# Side-chain replacements in an antibody Fv modelled against a T9SS sorting domain

The target was a T9SS type A sorting domain-containing protein from a Bacteroidota bacterium: MVKIYPNPTHQNLTIEGDNLKTIRITDLLGREVFRKELQPKMSRQQIELPVLHSGVYLYTIHTINDTKSGKLLIE

The starting Fv had these heavy and light chains: VH: EVQLVESGGGLVQPGRSLTLSCGASGFTFGRNAMHWVRQAPGKGLEWVSGIEIGDAGTGYADSVKGRFIISRDNAKNSLYLHMRSLTAEDTALYYCAKERYEGDDYSFAFAYWGQGTLVTVSS VL: QSVLTQPPSVSAAPGQKVAISCSGSTSIIRRNNVSWYQQFPGTAPKLLLYDNNERPSGIPDRFSGSKSGTSATLGITGLQTGDEAVYFCSTFDTSALKYLFGGGTKLTVL

Backbone model:
């Protein structure tokens, strides 16, 4: 089970889950605005996003076994 | 308690226009993406259109793009579907649906549905 | 373009279990979260599962979901006559930015 929070967020994002490998964030036109390698041994990780325009973005988190997609709201 | 109440359905002739409304209560309307999903009599579910939080955009099924316009009025807690150039294939029960957003956890799923408003397009 | 395919019907006796499949392209099913809805005759659909296997409050744990490769599966154990309904899978296709529904599966409990 992968969770991200807070959502909405300004720049700070916590990711919880097992075997986390990468996060990728795109805008609604499919343009990548952020990518980061995660630390698979850490089930809870904090990251700082670049300054993004407020709006709706799509994230994709890869784990060893699976991929989770979601909606991220920037304010 | 989340409530969604659709209205505006009825019998219309092909080529005509109709506007559906959905009144919402029991949640912060402007913080939730909202959708229209339709079901032709005896058939399955078809996503029609969605509108995102704020000004983040709208989406449409290919079957309605260019003919239907989704909009919302956050001050009135209301969702709208403006339907133009209606055809018999648009005959369906139209549901208003709220995307799931609970405890800062956002999902691509429709957590609450209204009971629908029937649109019949016939000569 | 993208289609989610479900069997038209399934049946089993009370107390047994069933699996309802939802097939799509590998990229659709693997890449995107799957949700499931239950619809009784004359009523609106009800969210049964979201994010592949998460249950909303009030949904008993005899409803579960899984996915692999080209398909997602709704599992129902301990079947009751009250489970007789139509079940739909759905996903948000993150590439097309559109929601998709399967055609629905009618469950009969005999």
């Amino acid at each position: 089970m992968v969770k991200i929070y807070p959502n909405p967020t300004h720049q700070n994002l916590t990711i919880e889950g097992d075997n986390l490998k990468t996060i990728r964030i795109t805008d609604l036109l499919g343009r990548e605005v952020f990518r980061k390698e995660l630390q698979p041994k850490m089930s809870r990780q904090q990251i700082e996003l670049p300054v993004l325009h407020s709006g709706v973005y799509l994230y994709t988190i890869h784990t060893i076994n699976d991929t989770k997609s979601g909606k991220l709201l920037i304010e | 308690e989340v409530q969604l109440v659709e209205s505006g359905g009825g019998l219309v002739q092909p080529g005509r226009s109709l506007t559906l409304s959905c009144g919402a209560s029991g949640f912060t309307f402007g913080r939730n993406a909202m959708h229209w999903v339709r079901q032709a009599p005896g058939k399955g579910l078809e996503w029609v259109s969605g509108i995102e939080i704020g000004d983040a955009g709208t989406g449409y099924a290919d079957s309605v793009k260019g003919r239907f316009i989704i909009s919302r009025d956050n001050a009135k807690n209301s969702l709208y579907l403006h339907m133009r150039s209606l055809t018999a294939e648009d005959t369906a029960l139209y549901y208003c649906a709220k995307e799931r957003y609970e405890g800062d956890d956002y999902s691509f799923a429709f957590a609450y549905w209204g009971q629908g408003t029937l649109v019949t397009v016939s000569s | 373009q993208s289609v989610l395919t479900q069997p038209p019907s399934v049946s089993a006796a009370p107390g047994q279990k069933v699996a309802i499949s939802c097939s799509g392209s590998t990229s659709i099913i693997r890449r995107n979260n799957v949700s499931w809805y239950q619809q009784f005759p004359g009523t609106a659909p009800k969210l049964l599962l979201y994010d592949n296997n998460e249950r909303p409050s009030g949904i008993p744990d005899r409803f579960s979901g899984s996915k692999s490769g080209t398909s997602a599966t709704l599992g129902i154990t301990g079947l009751q006559t009250g489970d007789e309904a139509v079940y739909f899978c759905s996903t948000f296709d993150t590439s097309a930015l559109k929601y998709l529904f399967g055609g629905g599966t009618k469950l009969t409990v005999l």

## The site

On the target, the site included strand residues Val56, Leu58, Thr67 to Lys71 and Leu73, and loop residues such as Pro6, Asn7, Pro8 and Glu75. Binder residues are labelled heavy or light, and numbering is sequential along each chain. All structures and binding outcomes were computational estimates, and none was measured.

Each mutant was compared with the baseline, the best design up to that point. Its replacements were carried forward only if it became the new baseline.

## Contacts with target Asn7 and Ser69

Heavy Asp104→Glu lengthened a CDR-H3 residue that rested against target Asn7. The modelled interaction was essentially unchanged. The glutamate lay against target Pro6 instead, apparently trading one contact for another.

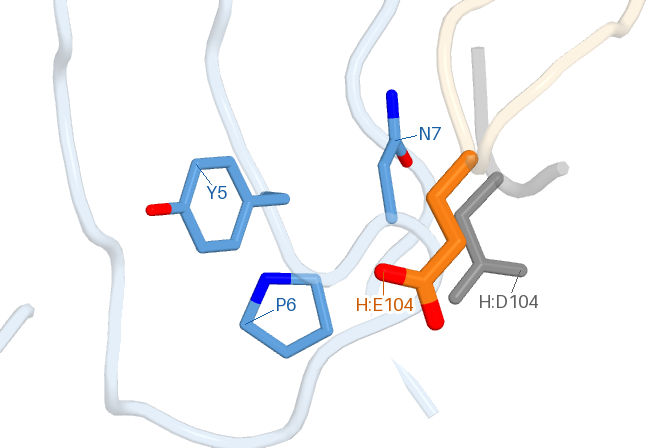
Heavy Asp104→Glu beside target Tyr5, Pro6 and Asn7, with the old side chain gray, the new one orange and target residues blue. Dashes in these pictures mark polar contacts in a single prediction; the text counts only contacts that most of the models share.

Light Asn33→Gln altered a CDR-L1 residue that hydrogen-bonded to the backbone of target Ser69. The modelled interaction became stronger, and this mutant became the baseline. Glutamine kept the bond and also packed against target Lys68 and Ser69, so its extra methylene probably added contact without sacrificing the amide.

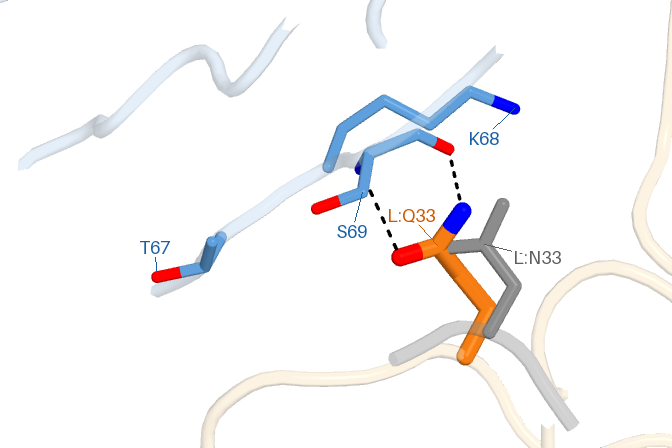
Light Asn33→Gln with target Thr67, Lys68 and Ser69.

## The heavy-chain loops and the rim of the site

Heavy Arg31→Val, Ile53→Leu, Glu99→Asp and Tyr106→Ile were combined. Arg31 and Glu99 had formed salt bridges with target Glu75 and Lys71, respectively, while Ile53 touched target Leu73 and Tyr106 touched target Lys71. Predicted binding held level. Heavy Val31 lost contact and light Gln33 lost its hydrogen bond, but heavy Asp99 kept the bridge and heavy Ile106 packed against target Lys71 and Leu73. Heavy Asp105 also paired with target Lys68, so gains may have offset losses.

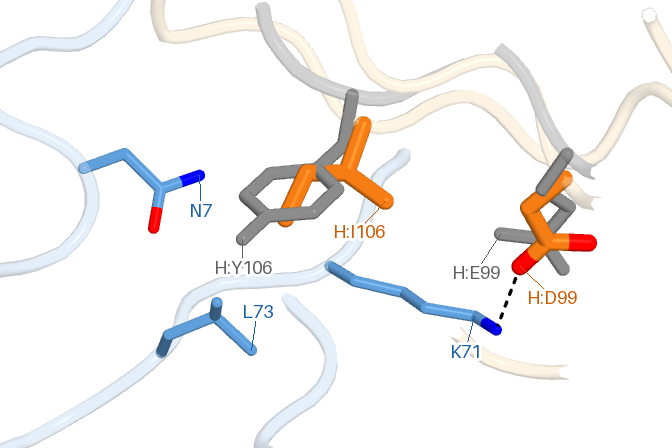
Heavy Tyr106→Ile and Glu99→Asp with target Asn7, Lys71 and Leu73.

Light Arg30→Gly removed a side chain that only grazed target Thr67. The modelled interaction stayed about the same. Glycine made no lasting contact, suggesting that the arginine had contributed little.

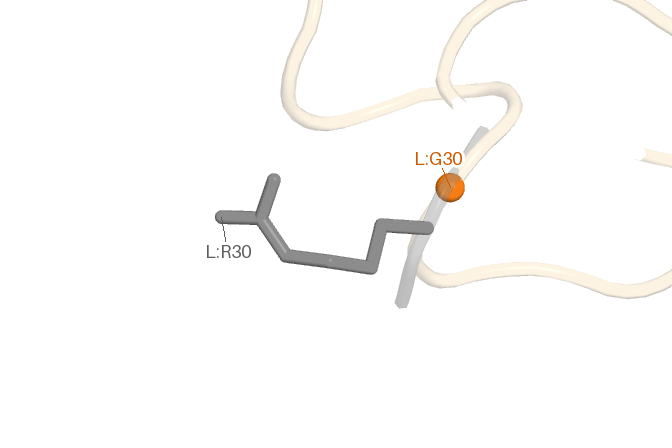
Light Arg30→Gly, with no target residue near enough to be drawn.

Another mutant joined heavy Arg31→Pro, Tyr106→Val and Phe108→Leu with light Asp51→Phe. Heavy Arg31 had paired with target Glu75 and light Asp51 with target Lys68. Both aromatic rings had touched target Lys71, with heavy Phe108 also covering target Leu58, Ser69 and Gly70. The modelled interaction weakened. Light Phe51 still met target Lys68, but both salt bridges disappeared, as did the light Gln33 hydrogen bond. These polar losses were a plausible cause, although no replacement was isolated.

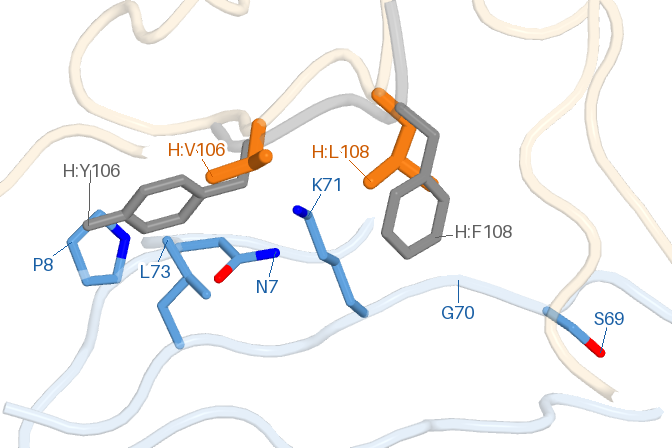
Heavy Phe108→Leu and Tyr106→Val near target Asn7, Pro8, Ser69 to Lys71 and Leu73, with the old binder laid onto the new pose.

Heavy Tyr101→Arg exchanged a ring that brushed target Asn7 and Pro8 for a positive side chain. Predicted binding barely moved. Arginine merely skimmed target Pro8, consistent with a tolerant position at the rim.

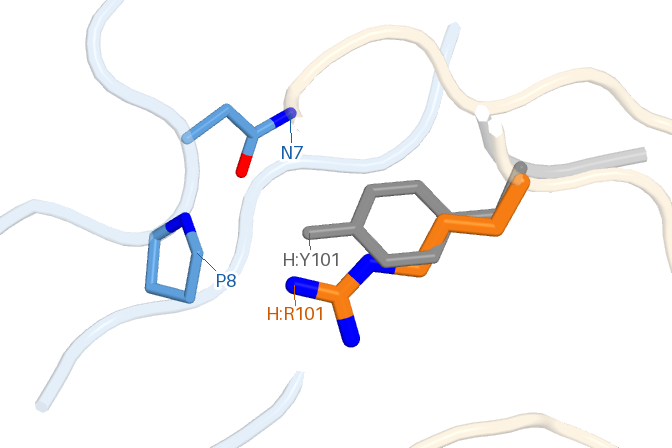
Heavy Tyr101→Arg beside target Asn7 and Pro8.

Heavy Ile53→Thr, Tyr101→Phe and Tyr106→Lys were paired with light Arg31→Asn. Heavy Ile53 and Tyr106 had rested on target Leu73 and Lys71, respectively, while the other residues made only glancing contacts. The modelled interaction became much weaker. Heavy Thr53 hardly reached target Val56, and heavy Lys106 lay against target Leu73. Reduced hydrophobic packing and a positive charge near target Lys71 may both have contributed.

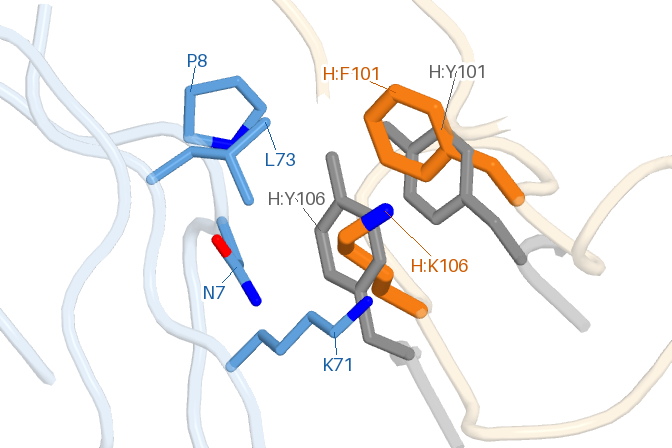
Heavy Tyr106→Lys and Tyr101→Phe with target Asn7, Pro8, Lys71 and Leu73.

## Around target Val56 and Lys71

Heavy Glu52→Asp, Ala56→Ser, Gly103→Asp and Tyr106→Phe were made together. Glu52 had formed a salt bridge with target Lys71, which Tyr106 also touched. Ala56 had packed against target Val56, and Gly103 had skimmed target Asn7. There was no appreciable change in the modelled interaction. Heavy Asp52 retained the bridge and heavy Phe106 met target Asn7 and Lys71, which probably preserved the main contacts.

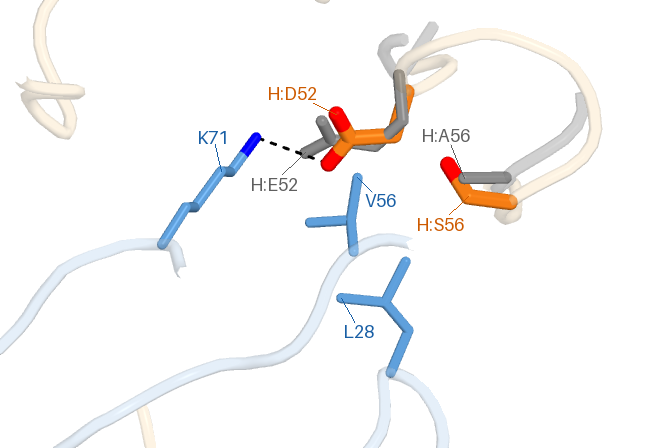
Heavy Glu52→Asp and Ala56→Ser with target Leu28, Val56 and Lys71.

Heavy Ala33→Leu, Glu52→Asp and Glu99→Leu accompanied light Leu97→Ala. Both glutamates had paired with target Lys71, which heavy Ala33 just reached, and light Leu97 had brushed target Leu28 and Leu58. Predicted binding was far weaker, and the complex could not be modelled reliably. Removing an acid while adding bulk beside the lysine was a possible explanation.

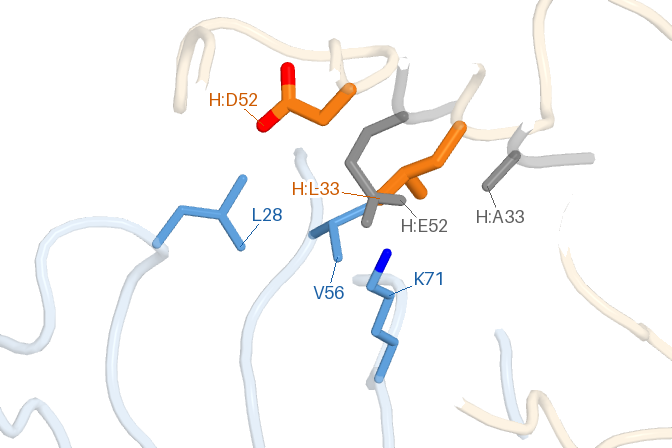
Heavy Glu52→Asp and Ala33→Leu with target Leu28, Val56 and Lys71.

Heavy Ile53→Val trimmed a CDR-H2 side chain that lay against target Leu73. The modelled interaction remained similar. Valine scarcely reached the leucine, while light Arg31 gained a backbone hydrogen bond to target Ser69. A modest loss of packing here appeared tolerable.

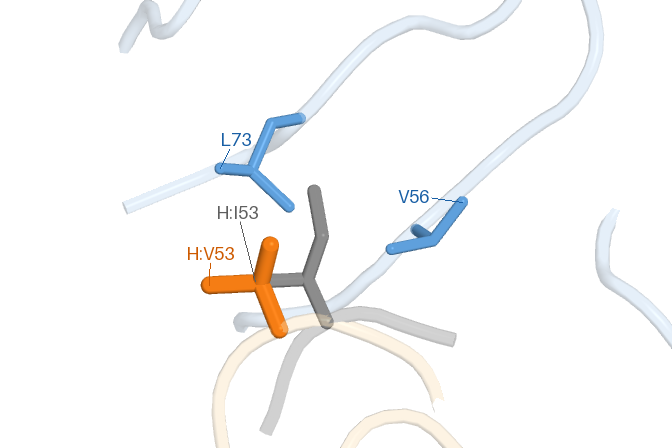
Heavy Ile53→Val with target Val56 and Leu73.

## CDR-H3 and CDR-L1 along the target strand

Heavy Tyr106→Arg, Ser107→Thr and Phe110→Leu were combined with light Gln33→Leu. Heavy Tyr106 had touched target Lys71, and light Gln33 had bonded to the backbone of target Ser69; the others had no stable target contact. A weaker modelled interaction resulted. Light Leu33 still touched target Ser69, but its side chain could not hydrogen-bond. That loss, or the positive charge of heavy Arg106, may have outweighed new backbone bonds and a salt bridge from heavy Asp105 to target Lys68.

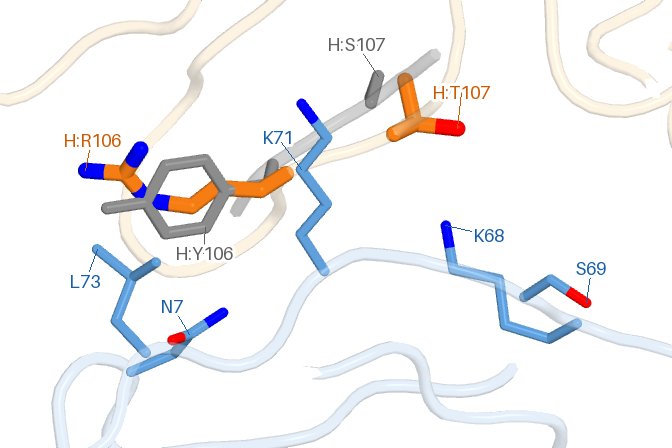
Heavy Tyr106→Arg and Ser107→Thr with target Asn7, Lys68, Ser69, Lys71 and Leu73.

Heavy Ile53→Leu, Glu99→Tyr and Tyr106→Ser were introduced with light Arg31→Tyr. Heavy Glu99 and Tyr106 had engaged target Lys71, heavy Ile53 had touched target Leu73, and light Arg31 had grazed target Thr67 and Ser69. The modelled interaction weakened sharply, leaving no dependable binding orientation. As in the mutant with heavy Leu99, loss of that acid was a likely contributor, though it was never tested alone.

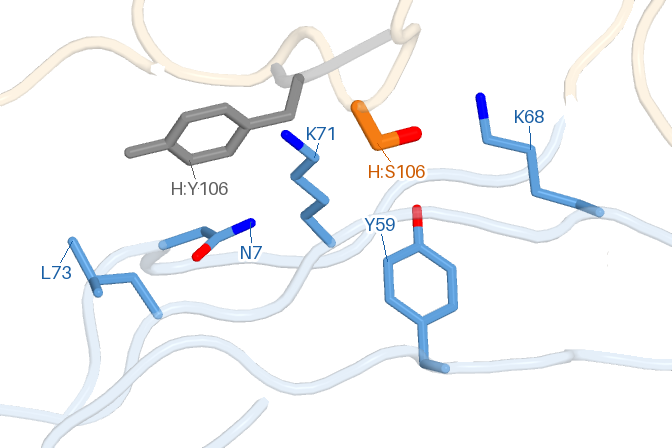
Heavy Tyr106→Ser near target Asn7, Tyr59, Lys68, Lys71 and Leu73, with the mutant laid onto the earlier design's pose.

Heavy Phe108→Val and Phe110→Leu were joined by light Arg30→Gly and Arg31→Ile. Heavy Phe108 had covered target Leu58 and Ser69 to Lys71, heavy Phe110 had no steady contact, and both arginines had brushed target Thr67. The modelled interaction grew stronger, making this the baseline. Heavy Val108 touched only target Lys71, while light Phe92 and Thr94 now packed against target Lys71 and Leu58, respectively. Backbone-to-backbone hydrogen bonds linked light Ile31 to target Ser69 and heavy Tyr106 to target Asn7. Smaller side chains may have let the light chain settle closer, but no single replacement could be credited.

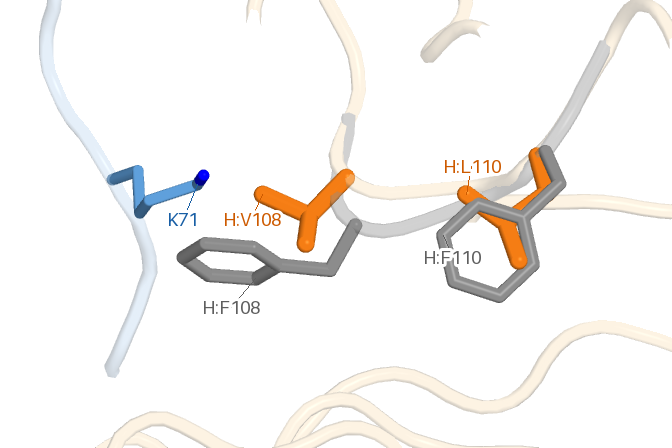
Heavy Phe108→Val and Phe110→Leu near target Lys71, with the old binder laid onto the new pose.

Heavy Tyr106→Gly removed a ring that now packed against target Asn7, Lys71 and Leu73, in a residue hydrogen-bonded to the first two. Predicted binding weakened. Glycine made only a backbone bond with target Lys71, and several other packing contacts disappeared. A bulky side chain here probably filled space and steadied the loop.

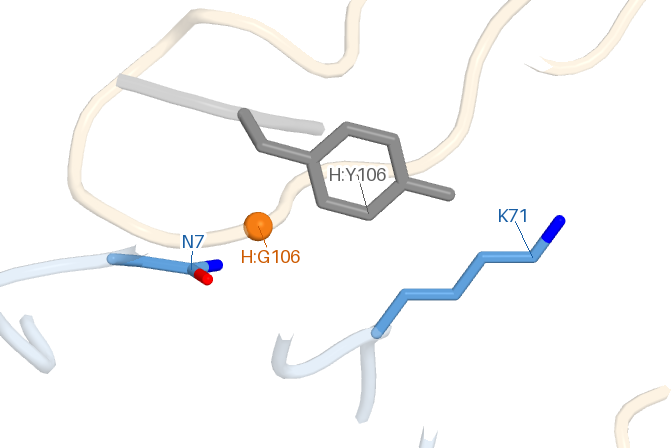
Heavy Tyr106→Gly near target Asn7 and Lys71, with the old binder laid onto the new pose.

## The pocket for target Lys71 and the supporting loops

Heavy Glu52→Ile substituted a hydrophobic side chain for an acid that touched target Val56 and paired with target Lys71. The modelled interaction became far weaker, and no trustworthy complex was obtained. Isoleucine could not form the salt bridge, suggesting that this charge helped anchor the binder.

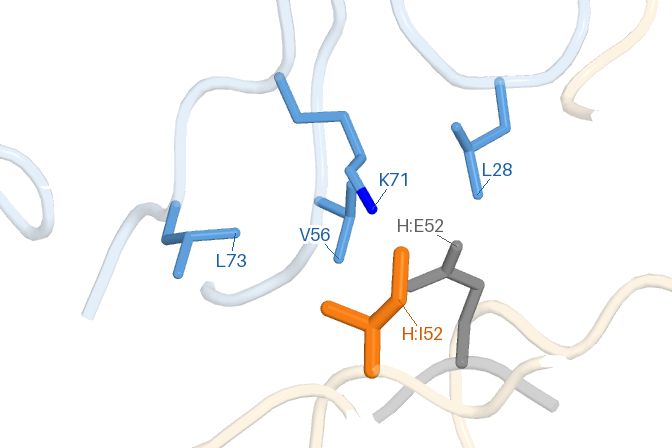
Heavy Glu52→Ile with target Leu28, Val56, Lys71 and Leu73.

Heavy Ala111→Asp and light Ile29→Leu changed residues with no stable target contact. The modelled interaction strengthened, and both were carried into the baseline. Neither new residue engaged the target steadily. Heavy Ile53 and Glu99 gained packing against target Leu73 and Lys71, respectively, while heavy Tyr106 let go of the lysine. An indirect effect on loop shape was possible, but the contacts did not clearly explain the gain.

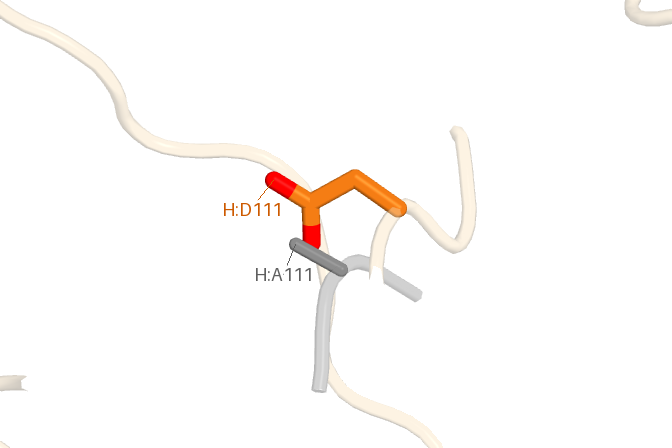
Heavy Ala111→Asp, with no target residue close enough to be shown.

Heavy Glu52→Asp, this time alone, shortened the acid that met target Val56 and Lys71. The modelled interaction was weaker. Aspartate kept both contacts, although heavy Ala56 lost its hold on target Val56. The shorter reach may have shifted CDR-H2, a cost that other replacements or the different baseline could have masked in the earlier mutant with heavy Ser56.

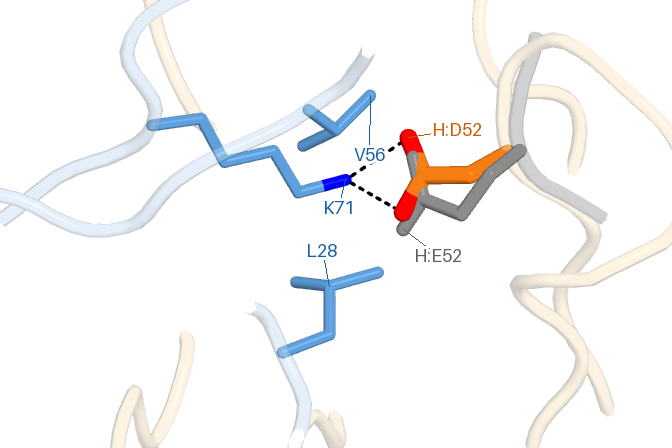
Heavy Glu52→Asp with target Leu28, Val56 and Lys71.

Heavy Ala33→Tyr enlarged a CDR-H1 residue that only just reached target Lys71. Predicted binding became much weaker. The ring packed against target Val56, Lys71 and Leu73, but heavy Ile53 and Ala56 lost target Val56, and heavy Glu99 lost its packing against the lysine. Tyrosine apparently crowded out its neighbors, as leucine may have done earlier.

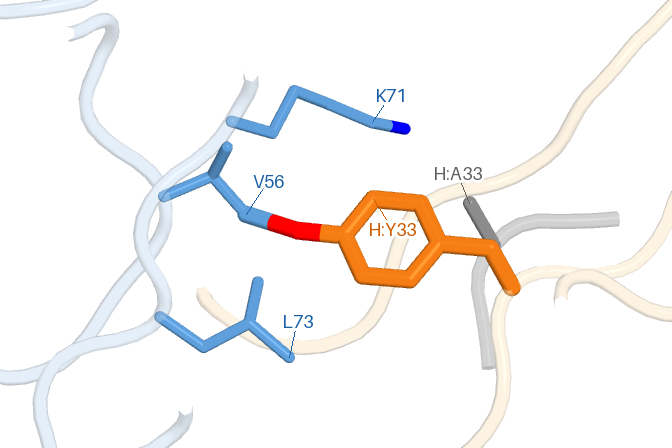
Heavy Ala33→Tyr with target Val56, Lys71 and Leu73.

## The resulting interface

The best design carried heavy Phe108→Val, Phe110→Leu and Ala111→Asp, with light Ile29→Leu, Arg30→Gly, Arg31→Ile and Asn33→Gln. Its interface was predicted with confidence, and its modelled interaction was far stronger than that of the starting Fv.

Its sequences were: VH: EVQLVESGGGLVQPGRSLTLSCGASGFTFGRNAMHWVRQAPGKGLEWVSGIEIGDAGTGYADSVKGRFIISRDNAKNSLYLHMRSLTAEDTALYYCAKERYEGDDYSVALDYWGQGTLVTVSS VL: QSVLTQPPSVSAAPGQKVAISCSGSTSILGINQVSWYQQFPGTAPKLLLYDNNERPSGIPDRFSGSKSGTSATLGITGLQTGDEAVYFCSTFDTSALKYLFGGGTKLTVL

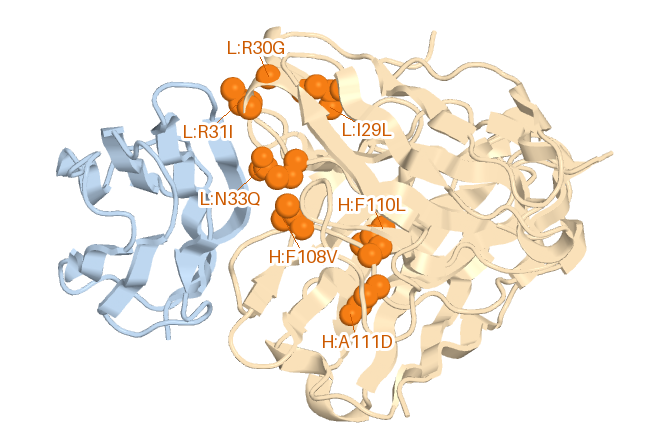
The whole final complex, with the target pale blue, the binder pale orange and side chains that differ from the start as orange spheres.

The predictions favored an acidic pocket for target Lys71, formed by glutamate at heavy 52 and an acid at heavy 99, with a small residue at heavy 33. Along the same target strand, they favored glutamine at light 33 and backbone pairing from light 31, both bonding to Ser69. Light Asp51 retained its salt bridge with target Lys68.

Hydrophobic contacts surrounded this polar core. Heavy Ile53 and Ala56 covered target Val56, and light Thr94 and Leu97 met target Leu58. A bulky, uncharged residue suited heavy 106, beside target Asn7 and Leu73, while valine sufficed at heavy 108 alongside its accompanying replacements. Heavy 101 and 104 and light 30 tolerated the single replacements tried.

The predictions argued against removing either acid around target Lys71, enlarging heavy 33 or stripping the side chain from heavy 106. Less directly, they also disfavored a positive charge at heavy 106.